# A Nanobody Against a Bacillaceae Thioredoxin Domain Protein

The target was a thioredoxin domain-containing protein from Bacillaceae, possibly one domain of a longer chain. The binding site consisted of helical surfaces and neighbouring loops, with hydrophobic residues bordered by polar and charged ones.

Target sequence: MKEISQDEIFLILNKNHTGLIYLYTPLCGTCQTASKILSVLEELLHVPIAQANLNYAPDLAINLSIESVPCLLIVIDGQIIEKLYAFHSVPYLYEKLNQWFDTKKVR

Starting nanobody sequence: DVQLVESGGGLVQPGGSLRLSCAASESIFHDRVTAWYRQGPGEQRELVAVIMPDGDPFYADSVKGRFTISRDNAKNMVYLLMSNLRPEDTAVYYCNRSVKSPWGQGTQVTVSS

Modelled complex:
Amino acid sequence: MKEISQDEIFLILNKNHTGLIYLYTPLCGTCQTASKILSVLEELLHVPIAQANLNYAPDLAINLSIESVPCLLIVIDGQIIEKLYAFHSVPYLYEKLNQWFDTKKVR
Amino acid sequence: DVQLVESGGGLVQPGGSLRLSCAASESIFHDRVTAWYRQGPGEQRELVAVIMPDGDPFYADSVKGRFTISRDNAKNMVYLLMSNLRPEDTAVYYCNRSVKSPWGQGTQVTVSS
């Protein structure tokens, strides 16, 4: 996953881009498992996932009402359509993300 | 990308076991994830199991504890050992490294009493 800054995240929102943004902190115990799951999904779905250390993005937590980490932001046309806090498994998230990113489910 | 070939499917009774194989012509499994998918009649293809380059596995809840994914790098193979099979496991099974990569023909697993 590519590391991005707070400014790059606000640019995605302000320029109406679409993407997946993973928010973490280094001392978050569950973030290592979430990162591993998301790295697998980035490869399986062939959809890039950006990541950002929330310790270096304090305005994000406030402005976007980020409740906890790990957190995955689903952004469509500059709008956060979903904030995911549950990282149960690769297949679980595969199904959640697949509905937004239109992978070929049959042929 | 190198196309993968699935094999090892068949007809089995409920509670039975099968081992599926995913073969490649080159040494490709050590660097990337490999996943098993299945598609039942009239259903969408679902992700069943994943193996990481380091050997760590992930499973769908529907198969956790019954299926085991494994890899043999020397033979250039990924396996899916299916135990305690149920009629709901009836599907065509596919292995792949990405949904954008070419899909093989798959291997049919039929669980019938």

Numbering runs sequentially along each chain, without an antibody scheme. All structures and outcomes here were computed, and none came from experiment.

Initially, the binder's CDR1 loop met target Val40, Glu43 and Leu44, while CDR2 reached Lys36, Ile37 and Val90. CDR3 lay along target Leu44 to His46, and framework residues covered Pro91 and Tyr94. Each step was compared with the template, meaning the best design up to that point.

## 1. Position 98

Changing serine 98 to methionine in CDR3 was predicted to be harmful. The serine had only grazed target Glu43, Leu44 and His46, yet the variant could not be placed reliably on the target. Such light contacts did not explain the loss, and the template was kept.

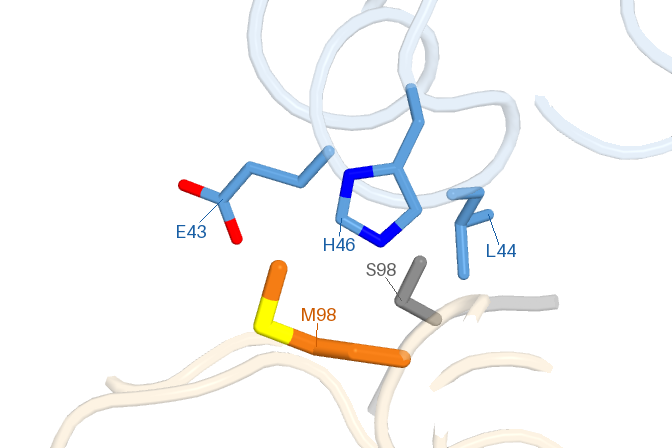
Serine 98 to methionine near target Glu43, Leu44 and His46, with the old side chain gray, the new one orange and target residues blue. The close-ups each come from a single predicted structure, whose polar contacts are dashed; the text follows the consensus of the predictions, so the two can differ.

## 2. Positions 32 and 99

Arginine 32 to methionine in CDR1, with valine 99 to isoleucine in CDR3, proved harmful in the prediction. Arg32 had formed a salt bridge with target Glu43, which neutral methionine cannot do. Val99 had nestled against target Leu45, Tyr94 and Thr103, where a longer branch might fit differently. No dependable binding arrangement emerged, and neither edit could be singled out.

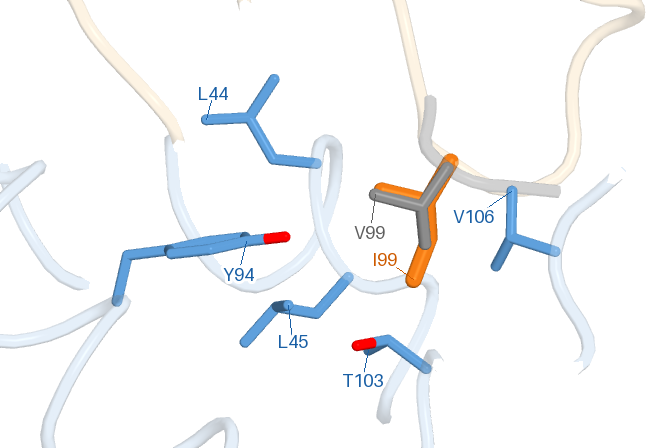
Valine 99 to isoleucine beside target Leu44, Leu45, Tyr94 and Thr103.

## 3. Position 99

Valine 99 to arginine was predicted to be harmless, leaving the design about level. Arginine preserved the backbone-to-backbone hydrogen bond with target Leu44 and the contact with Leu45. It gave up Tyr94 and Thr103 but hydrogen-bonded to Asn98 and the Leu45 backbone. Polar gains apparently offset lost packing, and the template retained valine.

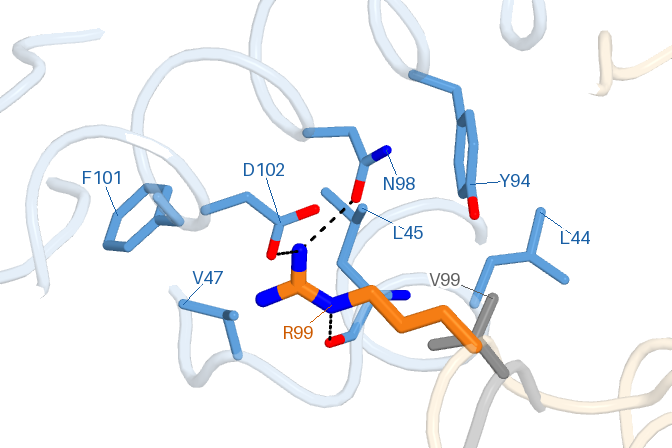
Valine 99 to arginine among target Leu44, Leu45, Tyr94 and Asn98.

## 4. Positions 56 and 98

The prediction for aspartate 56 to threonine in CDR2, plus serine 98 to valine, was a harmful one. Threonine lacked the charge for Asp56's salt bridge with target Lys36, while valine removed a hydroxyl near target Glu43. The complex became uncertain, the cause could not be assigned, and both edits were dropped.

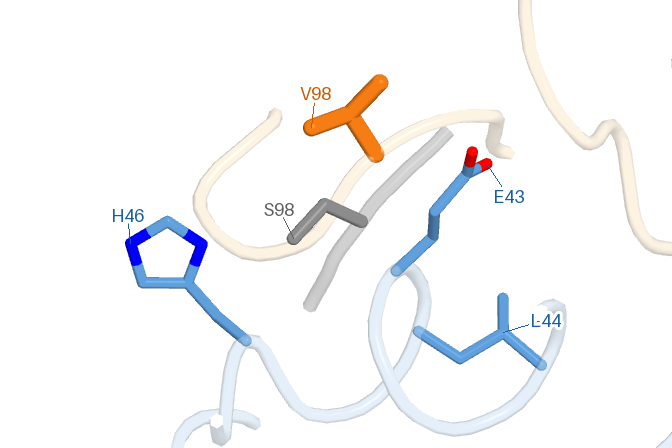
Serine 98 to valine near target Glu43, Leu44 and His46.

## 5. Positions 50, 56 and 58

Valine 50 to isoleucine, aspartate 56 to glutamine and phenylalanine 58 to tyrosine were together predicted to be harmful. In CDR2, Val50 had touched target Leu44, and Phe58 had covered Ile37 and Val90. Extra bulk at these hydrophobic contacts, combined with the loss of charge opposite target Lys36, may have disturbed the fit. The variant had no well-defined placement and was discarded.

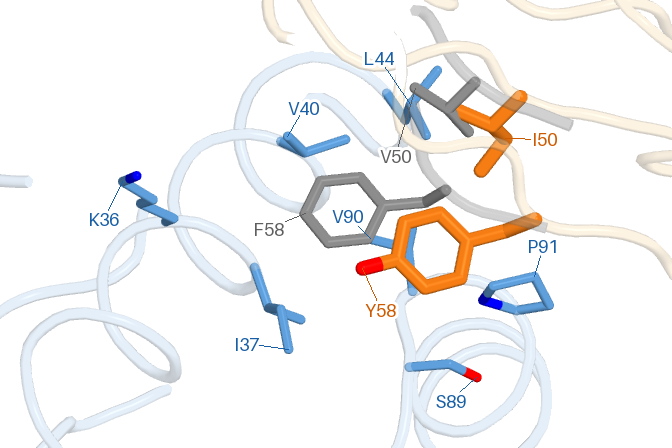
Phenylalanine 58 to tyrosine and valine 50 to isoleucine near target Ile37, Leu44 and Val90.

## 6. Position 56

Made alone, aspartate 56 to leucine was computed to be harmless, with essentially no change. The salt bridge to target Lys36 vanished, and leucine found no lasting partner. The bridge therefore seemed dispensable, perhaps because water competes well for such charges. Aspartate stayed in the template.

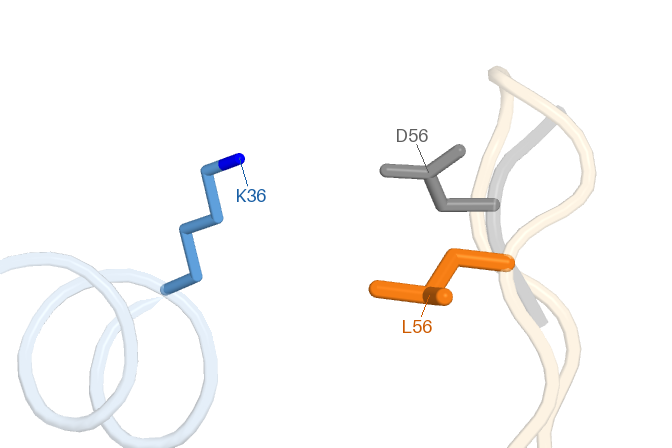
Aspartate 56 to leucine opposite target Lys36.

## 7. Position 54

Aspartate 54 to threonine in CDR2 was predicted to be helpful, and the variant became the template. Aspartate had merely brushed target Lys36, and threonine made no persistent target contact. The contacts did not account for the gain, which might have come from removing a negative charge close to the binder's own Asp56.

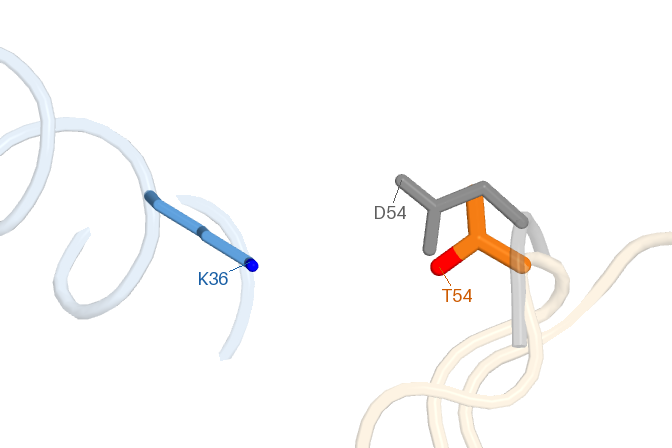
Aspartate 54 to threonine near target Lys36.

## 8. Positions 56 and 98

Aspartate 56 to arginine and serine 98 to histidine formed a very harmful pair in the prediction. Arginine put a positive charge where Asp56 had paired with target Lys36, inviting repulsion, while histidine replaced the small serine with a ring. Either could have prevented a reliable placement, and neither was kept.

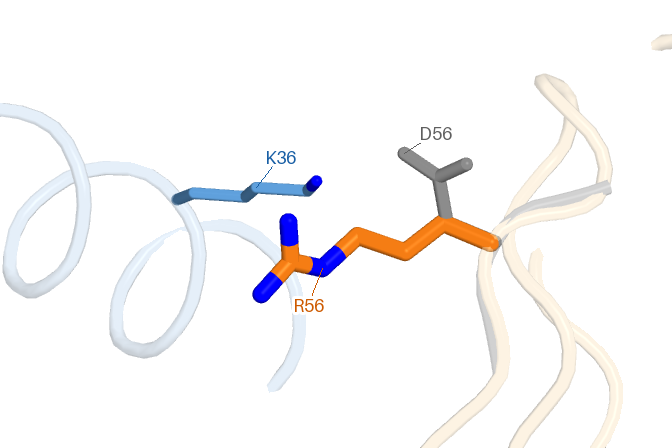
Aspartate 56 to arginine opposite target Lys36, with the variant laid onto the earlier design's pose.

## 9. Positions 56 and 58

Aspartate 56 to asparagine, alongside phenylalanine 58 to histidine, was predicted to be strongly harmful. Both original residues had touched target Lys36, and Phe58 had also leaned on Ile37 and Val90. Losing the charge while making the ring more polar may have loosened CDR2. The binder's position became unclear, and the template stood.

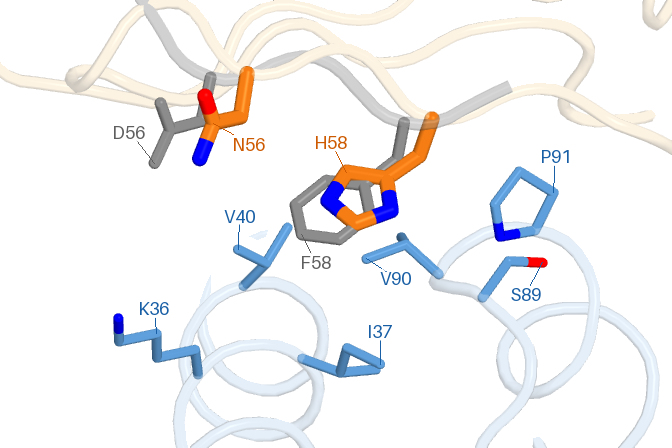
Phenylalanine 58 to histidine and aspartate 56 to asparagine near target Lys36, Ile37 and Val90.

## 10. Position 98

Serine 98 to alanine came out as severely harmful in the prediction and was rejected. The light contacts with target Glu43, Leu44 and His46 gave way to an unresolved complex. Since alanine is smaller than serine, crowding could not explain every loss here. The hydroxyl, absent from all the replacements, may have helped shape CDR3.

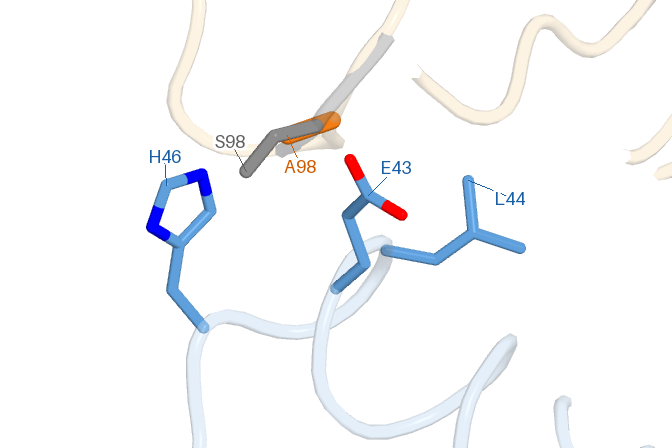
Serine 98 to alanine near target Glu43, Leu44 and His46.

## 11. Positions 58 and 59

Phenylalanine 58 to aspartate and tyrosine 59 to phenylalanine, both in CDR2, were predicted to be helpful and entered the template. Residue 58 abandoned its contacts with target Lys36 and Ile37, settled against Ser89 and Pro91, and hydrogen-bonded to the Val90 backbone. Exposed backbone amides at the start of a helix often suit a carboxylate.

Residue 59 still only skimmed target Ser89 and Pro91. Binder Val50 shifted from target Leu44 to Val90, and Asp56 lost its packing against Lys36 but kept the salt bridge. The new hydrogen bond was a plausible source of the gain, although the edits were not separated.

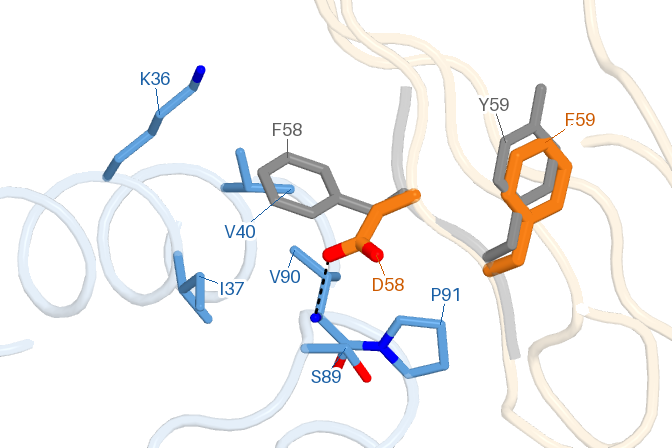
Phenylalanine 58 to aspartate and tyrosine 59 to phenylalanine near target Ser89, Val90 and Pro91.

## 12. Positions 35, 59 and 99

Alanine 35 to leucine, phenylalanine 59 back to tyrosine and valine 99 to alanine were predicted to be highly harmful in combination. Leucine might have crowded target Leu44, which CDR1's Ala35 had just reached, while alanine offered less surface to target Leu45 and Tyr94. Residue 59 had been peripheral. No trustworthy complex resulted, and all three edits were discarded.

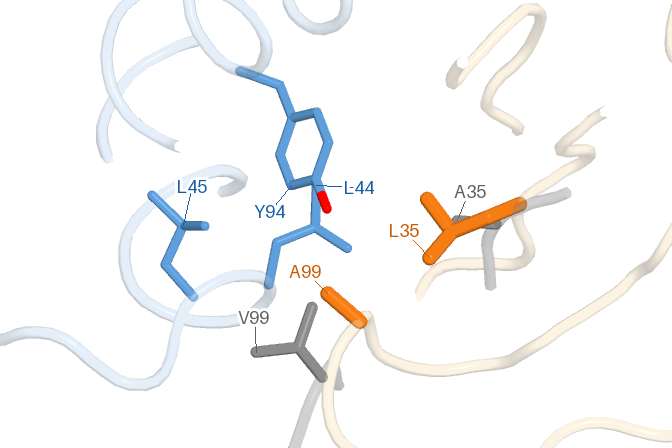
Valine 99 to alanine and alanine 35 to leucine beside target Leu44, Leu45 and Tyr94.

## 13. Positions 58 and 98

Returning aspartate 58 to phenylalanine while changing serine 98 to lysine was markedly harmful, by prediction. Phenylalanine's side chain could not hydrogen-bond to the target's Val90 backbone, and the apparently sensitive serine was lost too. With the binder's placement in doubt, their shares could not be distinguished. The template remained.

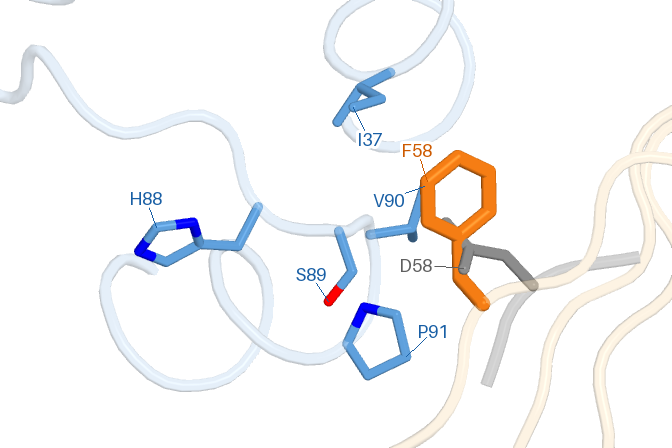
Aspartate 58 to phenylalanine near target Ser89, Val90 and Pro91.

## 14. Positions 56 and 58

Aspartate 56 to serine with aspartate 58 to glutamate was predicted to be harmful. Serine lost the bridge to target Lys36. Glutamate maintained the Val90 backbone hydrogen bond, but the binder's framework Ala60 lost contact with target Pro91. The longer acid may have nudged the surfaces apart, though its effect was not isolated. Both aspartates were retained.

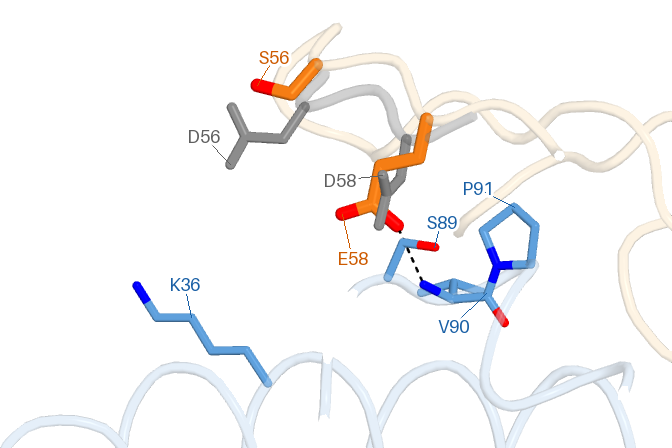
Aspartate 58 to glutamate and aspartate 56 to serine near target Lys36, Ser89, Val90 and Pro91.

## 15. Positions 33, 99 and 100

Valine 33 to proline, valine 99 to arginine and lysine 100 to arginine were jointly predicted to be helpful, giving a new template. In CDR1, proline kept valine's contacts with target Val40, Glu43 and Leu44. It lost the backbone hydrogen bond to Glu43 but may have stiffened the loop.

Arg99 preserved the backbone bond to target Leu44, traded Tyr94 for Phe101, and hydrogen-bonded to Asn98 and the Leu45 and Phe101 backbones. Arg100 added target Thr103 to the existing His46 contact. Arg99 alone had made little difference on an earlier template, so the credit belonged to the combination.

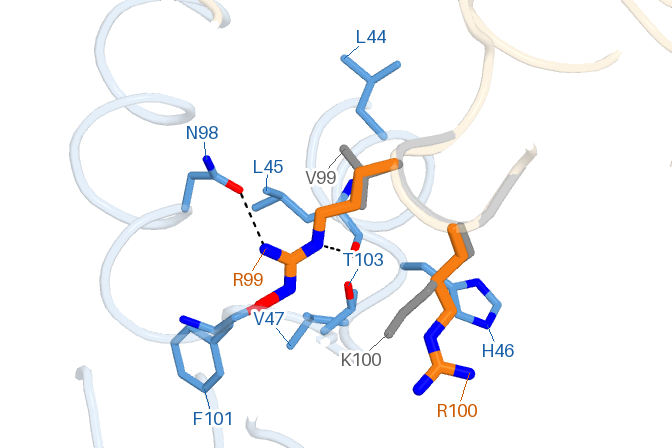
Valine 99 to arginine and lysine 100 to arginine among target Leu45, His46, Asn98, Phe101 and Thr103.

## 16. Position 97

For arginine 97 to methionine in CDR3, the prediction was harmless, with no real change. Both residues made only glancing contact with target Glu43 and Leu44, suggesting that the charge contributed little. Binder Arg100 gained a hydrogen bond to target His46 without evident benefit, and the edit was not adopted.

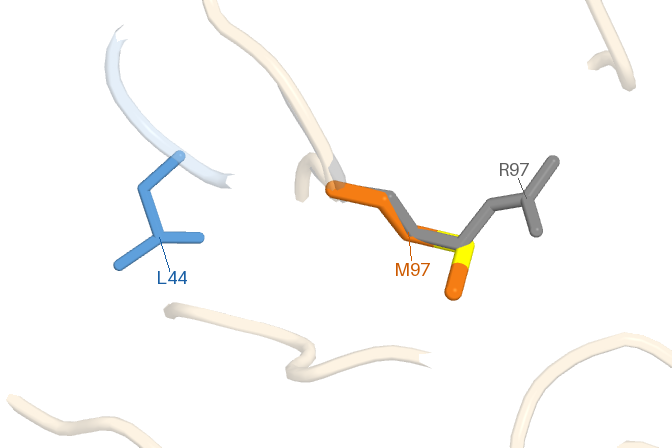
Arginine 97 to methionine near target Leu44.

## The resulting design

The best design came from step 15 and carried Pro33, Thr54, Asp58, Phe59, Arg99 and Arg100. It was predicted to be far better than the start, although its modelled interface was only moderately certain.

Final sequence: DVQLVESGGGLVQPGGSLRLSCAASESIFHDRPTAWYRQGPGEQRELVAVIMPTGDPDFADSVKGRFTISRDNAKNMVYLLMSNLRPEDTAVYYCNRSRRSPWGQGTQVTVSS

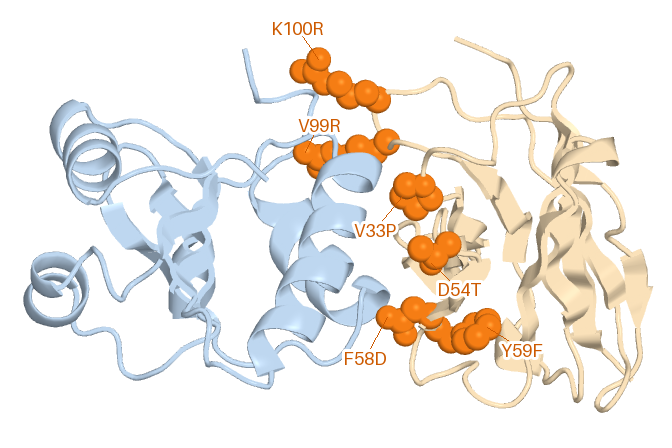
The final complex, with the target pale blue, the binder pale orange and side chains that differ from the start as orange spheres.

## What the predictions favored

The predictions favored hydrophobic cover at the centre of the site. Binder Pro33, Ala35 and Met52 shared target Val40 and Leu44, while Tyr37, Leu47, Val50 and Ala60 covered target Val90, Pro91 and Tyr94.

At the edges, they favored polar groups able to reach the target's backbone: a short acid at binder position 58 for Val90, and arginine at 99 for Leu45 and Phe101. Arg100 supplied a long side chain across target His46 and Thr103. These preferences arose within combined edits, whereas the benefit of Thr54 was isolated.

The clearest thing to avoid was replacing binder Ser98, despite its sparse contacts. Combined edits also cautioned against more bulk at binder positions 35 and 50, a longer acid at 58 and a positive charge facing target Lys36.